# Redesigning a minibinder for a GCN5-related N-acetyltransferase

The target was a GCN5-related N-acetyltransferase from Exiguobacterium.

Target sequence: MTIHFDRMTESEIANYVTWLIDDYAKDVARNYQLPMVLAQEESTQLIRDLFPDNQPGEGQTIVHVMNGNTRVGILWYVFQAESNRIFIYHILIEEMYRGQGYATAVFEKLERVASEELGATSIGLSVFGTNPDAQRLYKRLGYQEASIAMNKQL

Starting binder sequence: MSEEDRRELARLIAEGERLVAAMDRLRQRLWDMVHLGPLDYDEAFEILRQIRELRREARRVAKAMRAVSPSMEVLNLIDSKMGPPIGPRN

A model of the two together, with the target as the first chain:
Amino acid sequence: MTIHFDRMTESEIANYVTWLIDDYAKDVARNYQLPMVLAQEESTQLIRDLFPDNQPGEGQTIVHVMNGNTRVGILWYVFQAESNRIFIYHILIEEMYRGQGYATAVFEKLERVASEELGATSIGLSVFGTNPDAQRLYKRLGYQEASIAMNKQL
Amino acid sequence: MSEEDRRELARLIAEGERLVAAMDRLRQRLWDMVHLGPLDYDEAFEILRQIRELRREARRVAKAMRAVSPSMEVLNLIDSKMGPPIGPRN
């Protein structure tokens, strides 16, 4: 397994933020049952708060996930130095590379970087309830549920 | 953990609970407006702005709680009371 992480350039980050605002708005609309115009506003507010001056905030890392010279995905996480904790904002494996073990390899690499280079003692993430495949993967990797938000339309 | 740390953590937990309750009331108002009507987009945008400001403050409280005590119990408490930070899906 030859996974490594390459930092994004400033222009690549700007393109990622633009794409992410639109992509996350779709998730917001679907998971919170909001009209798209409101979901777009919510996504814009959230993402721009995380990228002050169009740059990653303190402790954040945004990288291309590489297999050799091939870009297979994106990883965005923060190291919270006050608690020695990693939080994963986003793991994206490009569609053509899904189902090939790349997500598992990313988690294994990140966990080594976290423990060996950053001194992290815990790692967390959030996943939408509409993504059962990801939930199964995370449980297989040893992640435990901390809390669950549930909704019912009447 | 010192007695001062325990007092500070308790204060931060109470503050976090107040912020979450305020956000939940706003989320309920937004949900009602969207699903039960009438939908007023100017009011909906203002509700979203208020939720954003409360979320920023909750983030500061969570950071302060982690700084007081970074134990797994505190990290799980933050998640259960305030929710994790936003996380786009893969």

Every structure and outcome here came from a computer's prediction of the interface, not from measurement.

## 1. R49D

The first candidate put aspartate in place of R49, a residue on the binder's second helix that only grazed the target's Q45. With R49D installed, the design was predicted to be a superior binder, and it became the parent for subsequent changes.

The aspartate hydrogen-bonded to Q45, despite lying near the target's similarly charged E41. The binder also shifted, bringing its R27 against target Y32 and into a salt bridge with target E42. These gains may have outweighed the repulsion.

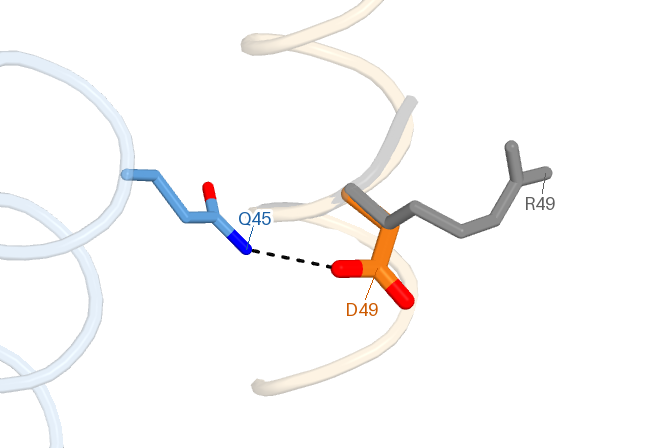
R49D beside target Q45, with the old side chain in gray, the new one in orange and the target residue in blue. Dashes in these pictures mark polar contacts in a single prediction; the text counts only contacts that most of the models share.

## 2. R52N

One turn along the helix, R52N replaced an arginine that lay against target Q45 and formed a salt bridge with the target's own D49. The variant was predicted to bind better and became the parent.

Asparagine kept the Q45 contact and hydrogen-bonded to target D49. The binder moved again, losing some contacts while its R55 reached target Y32 and its P84 met target Y24 and D27. A shorter polar side chain may have let the helix settle more comfortably.

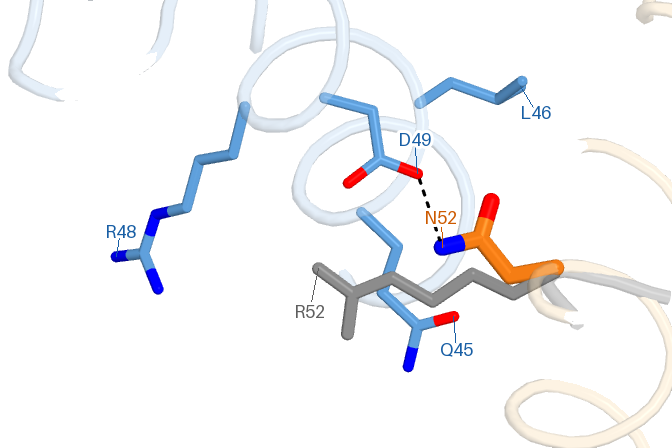
R52N with target Q45, L46, R48 and D49.

## 3. F45A

The binder's F45, also on the second helix, rested against target L38 and E41. F45A was evaluated for its effect on binding, and the prediction was strongly unfavorable, so the parent stayed.

The variant could not be placed on the target with confidence. Alanine lacks the ring that covered those two residues, making lost packing a plausible cause.

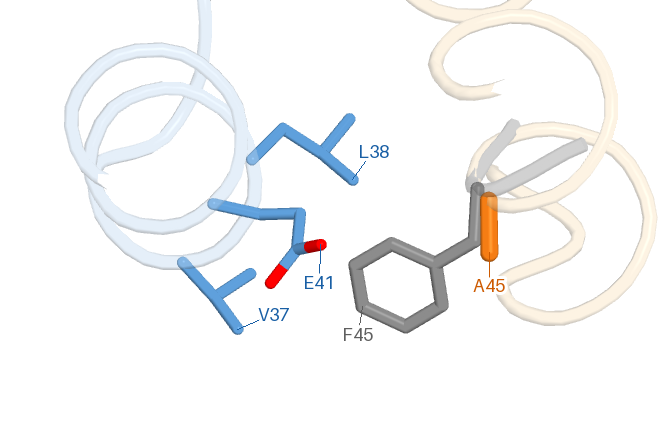
F45A laid onto the parent's pose, with target V37, L38 and E41.

## 4. E57A/A67R/K81I/R89F

Of these four binder residues, E57 on the second helix and K81 on the third had no consistent target contact, while A67 touched target E82. R89, in the binder's tail, formed salt bridges with target D23 and D27 and lay against target F128. When the changes were modeled together, the complex was stabilized, and all four were carried forward.

Binder A57 and I81 still had no steady partners, R67 touched E82, and F89 only brushed target Y89, H90 and F128. The pose shifted, and binder R66 gained a salt bridge with E82. That may have helped, but no single change can take the credit.

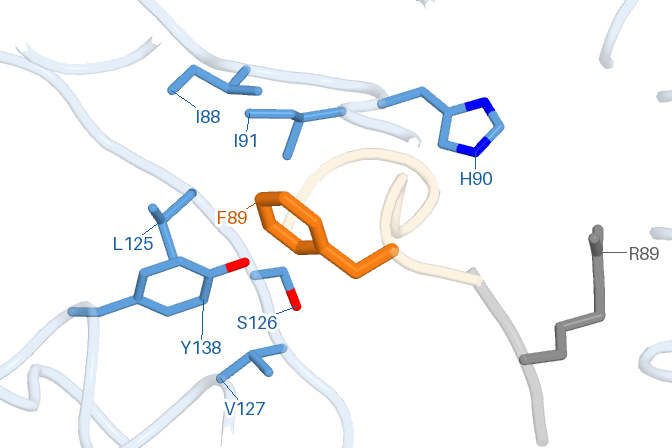
R89F with the old binder laid onto the new pose, among target residues including H90, I91 and Y138.

## 5. F45W/D49N/R55D/L75R

On the parent's second helix, F45 covered target L38 and E41, D49 hydrogen-bonded to target Q45, and R55 paired with target E42 and touched L46. On the third, L75 leaned on target R85. With all four changes installed, the candidate was predicted to be a far inferior binder and was dropped.

No reliable pose emerged. Reversing the charge opposite E42 and placing arginine beside R85 could both cause repulsion, though neither effect was isolated.

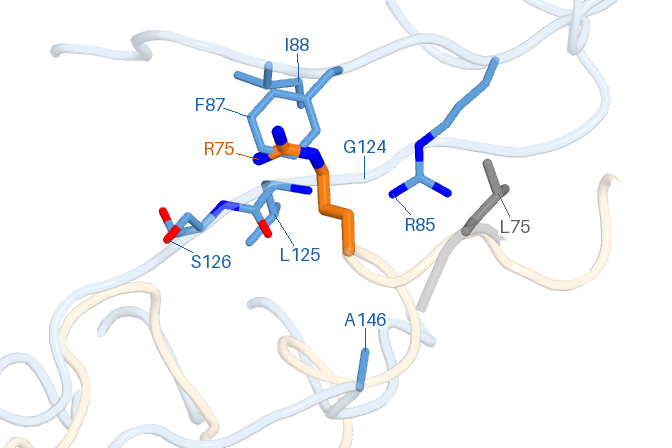
L75R laid onto the parent's pose, near target residues including R85, F87 and A146.

## 6. R27M/R56H/P70L/P85Y

The binder's R27, on the first helix, engaged target Y32 and E42, and its R56, on the second, formed a salt bridge with target D49. Of the two loop prolines, P70 touched target S83 and P85 touched target F87 and Y89. The combined variant was predicted to bind much worse and was not kept.

Binder M27 retained Y32 but lost the E42 salt bridge, and H56 offered D49 a hydrogen bond in place of a charge pair. L70 still met S83, while Y85 merely skimmed target L46. Giving up positive charges against this acidic surface may have hurt, but the loop changes could have contributed too.

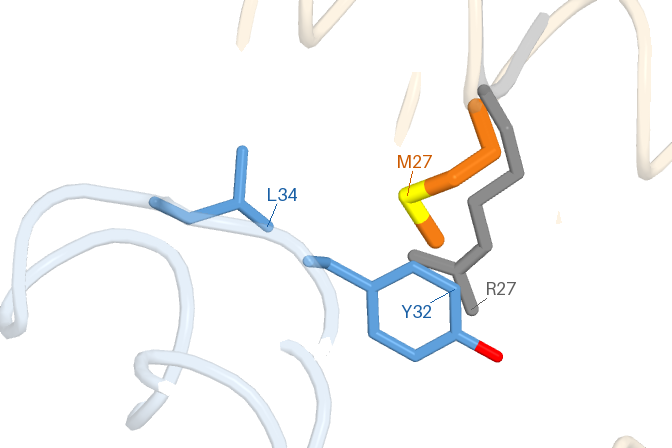
R27M with the old binder laid onto the new pose, beside target Y32 and L34.

## 7. P70Q

P70 sat in the loop between the binder's second and third helices, against target S83. The predicted effect of P70Q on binding was unfavorable, and proline stayed.

Glutamine kept that contact and hydrogen-bonded to the backbone of target E82, but the binder's tail lost contacts with target S126, F87 and Y89. Proline's rigidity may help position the chain that follows it.

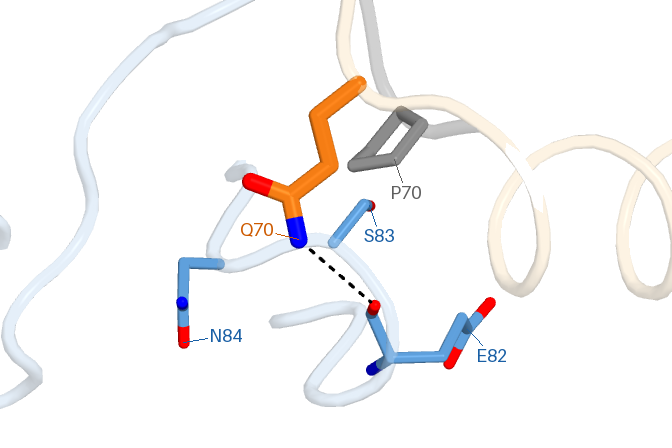
P70Q with target E82, S83 and N84.

## 8. R66W

Near the end of the binder's second helix, R66 lay across target Q80, E82 and S83, forming a salt bridge with E82. When R66W was modeled, the complex was greatly destabilized, and the change was discarded.

Tryptophan still touched E82 and S83 and hydrogen-bonded to the E82 backbone. However, the salt bridge and Q80 contact disappeared, and binder P70 came away from S83. This polar patch appears to suit a flexible, positive side chain better than a bulky ring.

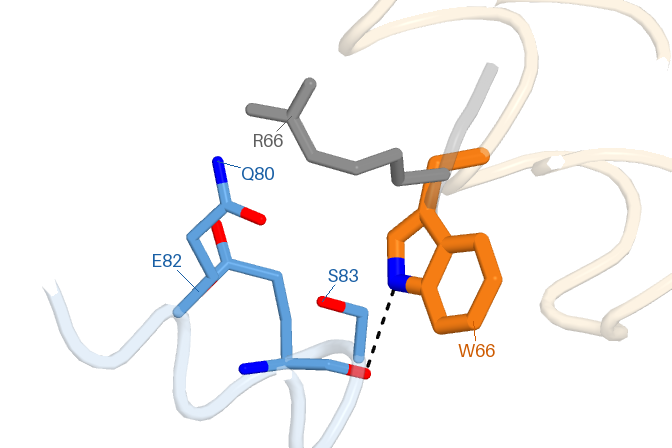
R66W with target Q80, E82 and S83.

## 9. P85Y

This candidate changed only the binder's P85, the tail proline resting on target F87 and Y89. With P85Y installed, the design was predicted to be a roughly equivalent binder, and the parent was retained.

Tyrosine found no lasting partner, and neighboring tail residues lost contacts too. Those contacts seem dispensable, which weakens tail packing as an explanation for P70Q. It also suggests that P85Y alone did not cause the sixth candidate's large decline.

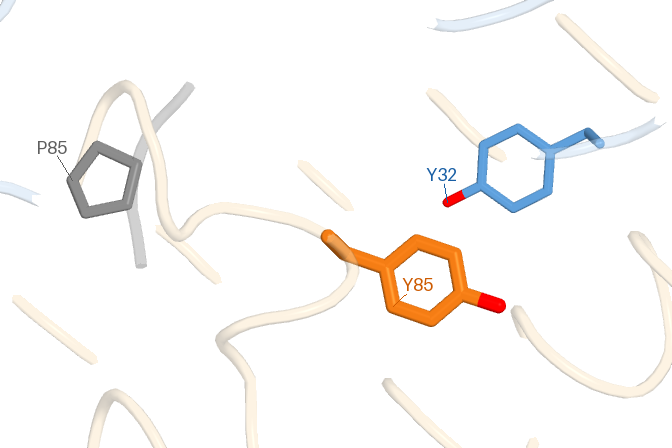
P85Y with the old binder laid onto the new pose, shown with target Y32.

## 10. L75Q

L75, on the binder's third helix, rested against target R85. The L75Q variant was predicted to bind about as well and was not adopted.

Glutamine made the same contact. The position apparently accepts either a hydrophobic or a neutral polar side chain of similar size.

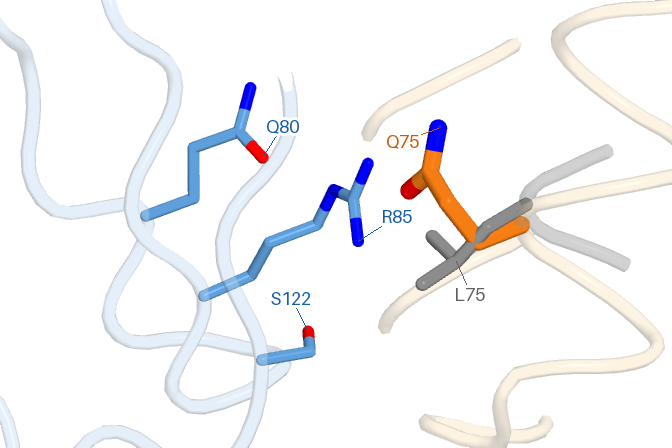
L75Q with target Q80, R85 and S122.

## 11. V34I

On the binder's first helix, V34 touched target P35. V34I, which adds a single carbon, was evaluated for binding, and the computed verdict was unfavorable. Valine remained.

Isoleucine reached target L38 as well as P35, and the second helix gained hydrogen bonds. Meanwhile, binder R27 lost target Y32 and E42, and binder L30 lost target L34. The extra bulk may have levered part of the first helix away.

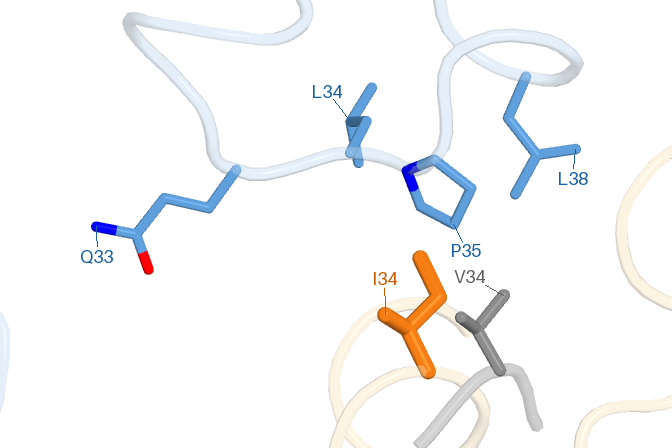
V34I with target Q33, L34, P35 and L38.

## 12. I86L

In the binder's tail, I86 nestled against target L46, L50 and Y89. When I86L was modeled, the stability of the complex was essentially unaffected, and the parent stood.

Leucine held no consistent contact, and binder P88 left target S126. As with P85Y, tail packing was lost at little apparent cost.

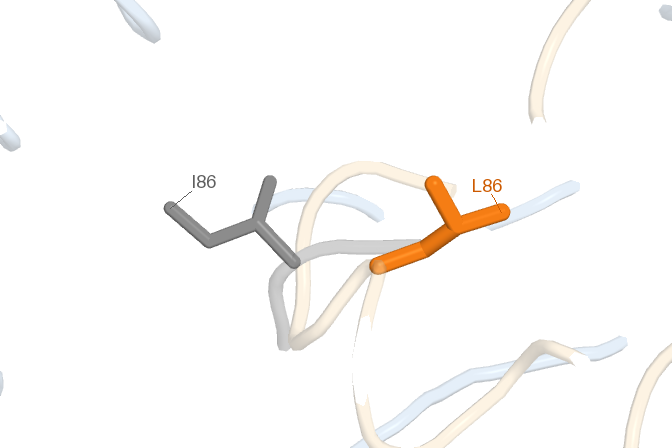
I86L with the old binder laid onto the new pose and no target residue near enough to draw.

## 13. R56K

The binder's R56 reached from the second helix to form a salt bridge with target D49. With R56K installed, predicted binding was about equivalent, so arginine stayed.

Lysine made only glancing contact with D49. Either that salt bridge mattered little, or a positive charge nearby was enough.

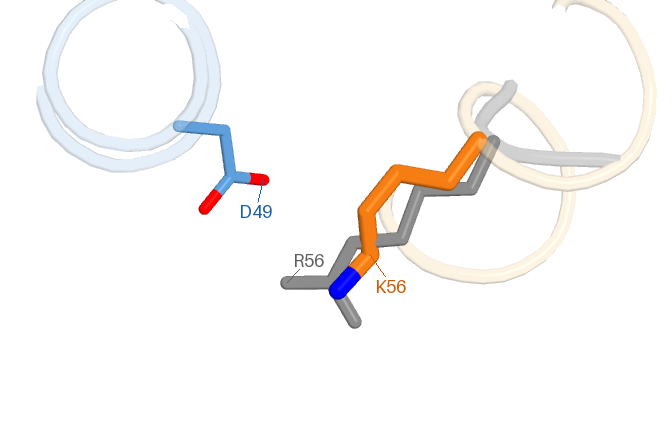
R56K with target D49.

## 14. F45S

F45S put a small polar side chain where the binder's phenylalanine covered target L38 and E41. The variant was predicted to bind far worse and was set aside.

Serine hydrogen-bonded to E41 but gave up the packing, and binder W31 lost its hydrogen bond to target Q33. Together with F45A, this suggests that the site needs a broad hydrophobic surface, which a new hydrogen bond did not replace.

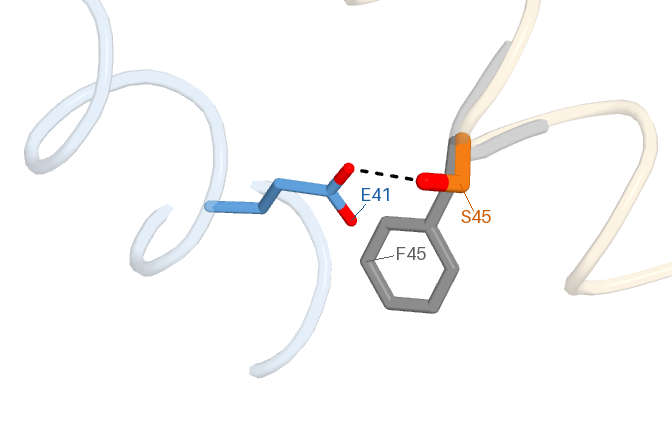
F45S with the old binder laid onto the new pose, beside target E41.

## 15. F89V

Near the tip of the binder's tail, F89 lightly touched target Y89, H90 and F128. F89V was evaluated, and its predicted effect on binding was unfavorable. Phenylalanine was kept.

Valine settled against target I91 and Y138, while binder P84 and P88 lost target S126 and P85 gained it. This mix of gains and losses does not clearly explain the decline.

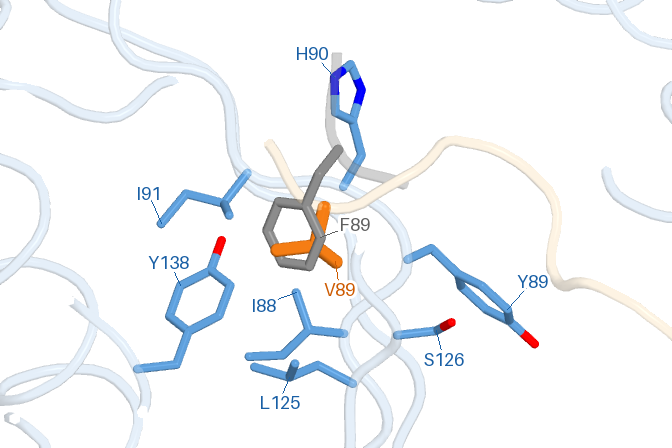
F89V among target residues including I91, S126 and Y138.

## What this target wants from a binder

The best design was the fourth candidate, carrying R49D/R52N/E57A/A67R/K81I/R89F. Its interface was modeled with confidence, and it was predicted to bind far better than the starting design.

Final sequence: MSEEDRRELARLIAEGERLVAAMDRLRQRLWDMVHLGPLDYDEAFEILDQINELRRAARRVAKAMRRVSPSMEVLNLIDSIMGPPIGPFN

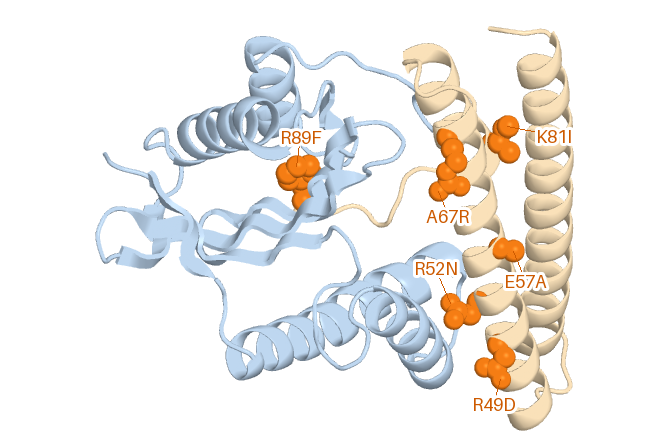
The final complex, with the target in pale blue, the binder in pale orange and the side chains that differ from the start as orange spheres.

The predictions favored hydrophobic packing around target L34, P35 and L38, supplied by binder L30, V34, Y41, F45 and L48. The clearest preferences were phenylalanine at 45 and valine over isoleucine at 34. Beside that patch, short polar side chains at binder positions 49 and 52 did better than arginine, hydrogen-bonding to target Q45 and D49.

They also favored positive charge opposite certain acidic residues, most clearly binder R66 against target E82. Binder R27 and R55 against target E42 may matter too, though both were changed only in combinations. Proline was preferred at binder position 70 and phenylalanine over valine at 89, while 56, 75, 85 and 86 each tolerated a substitution.

The predictions argued against shrinking the binder's F45, enlarging V34, replacing P70 or trading R66 for a bulky neutral ring. At each of those positions, a variant gained a new contact and was still predicted to bind worse.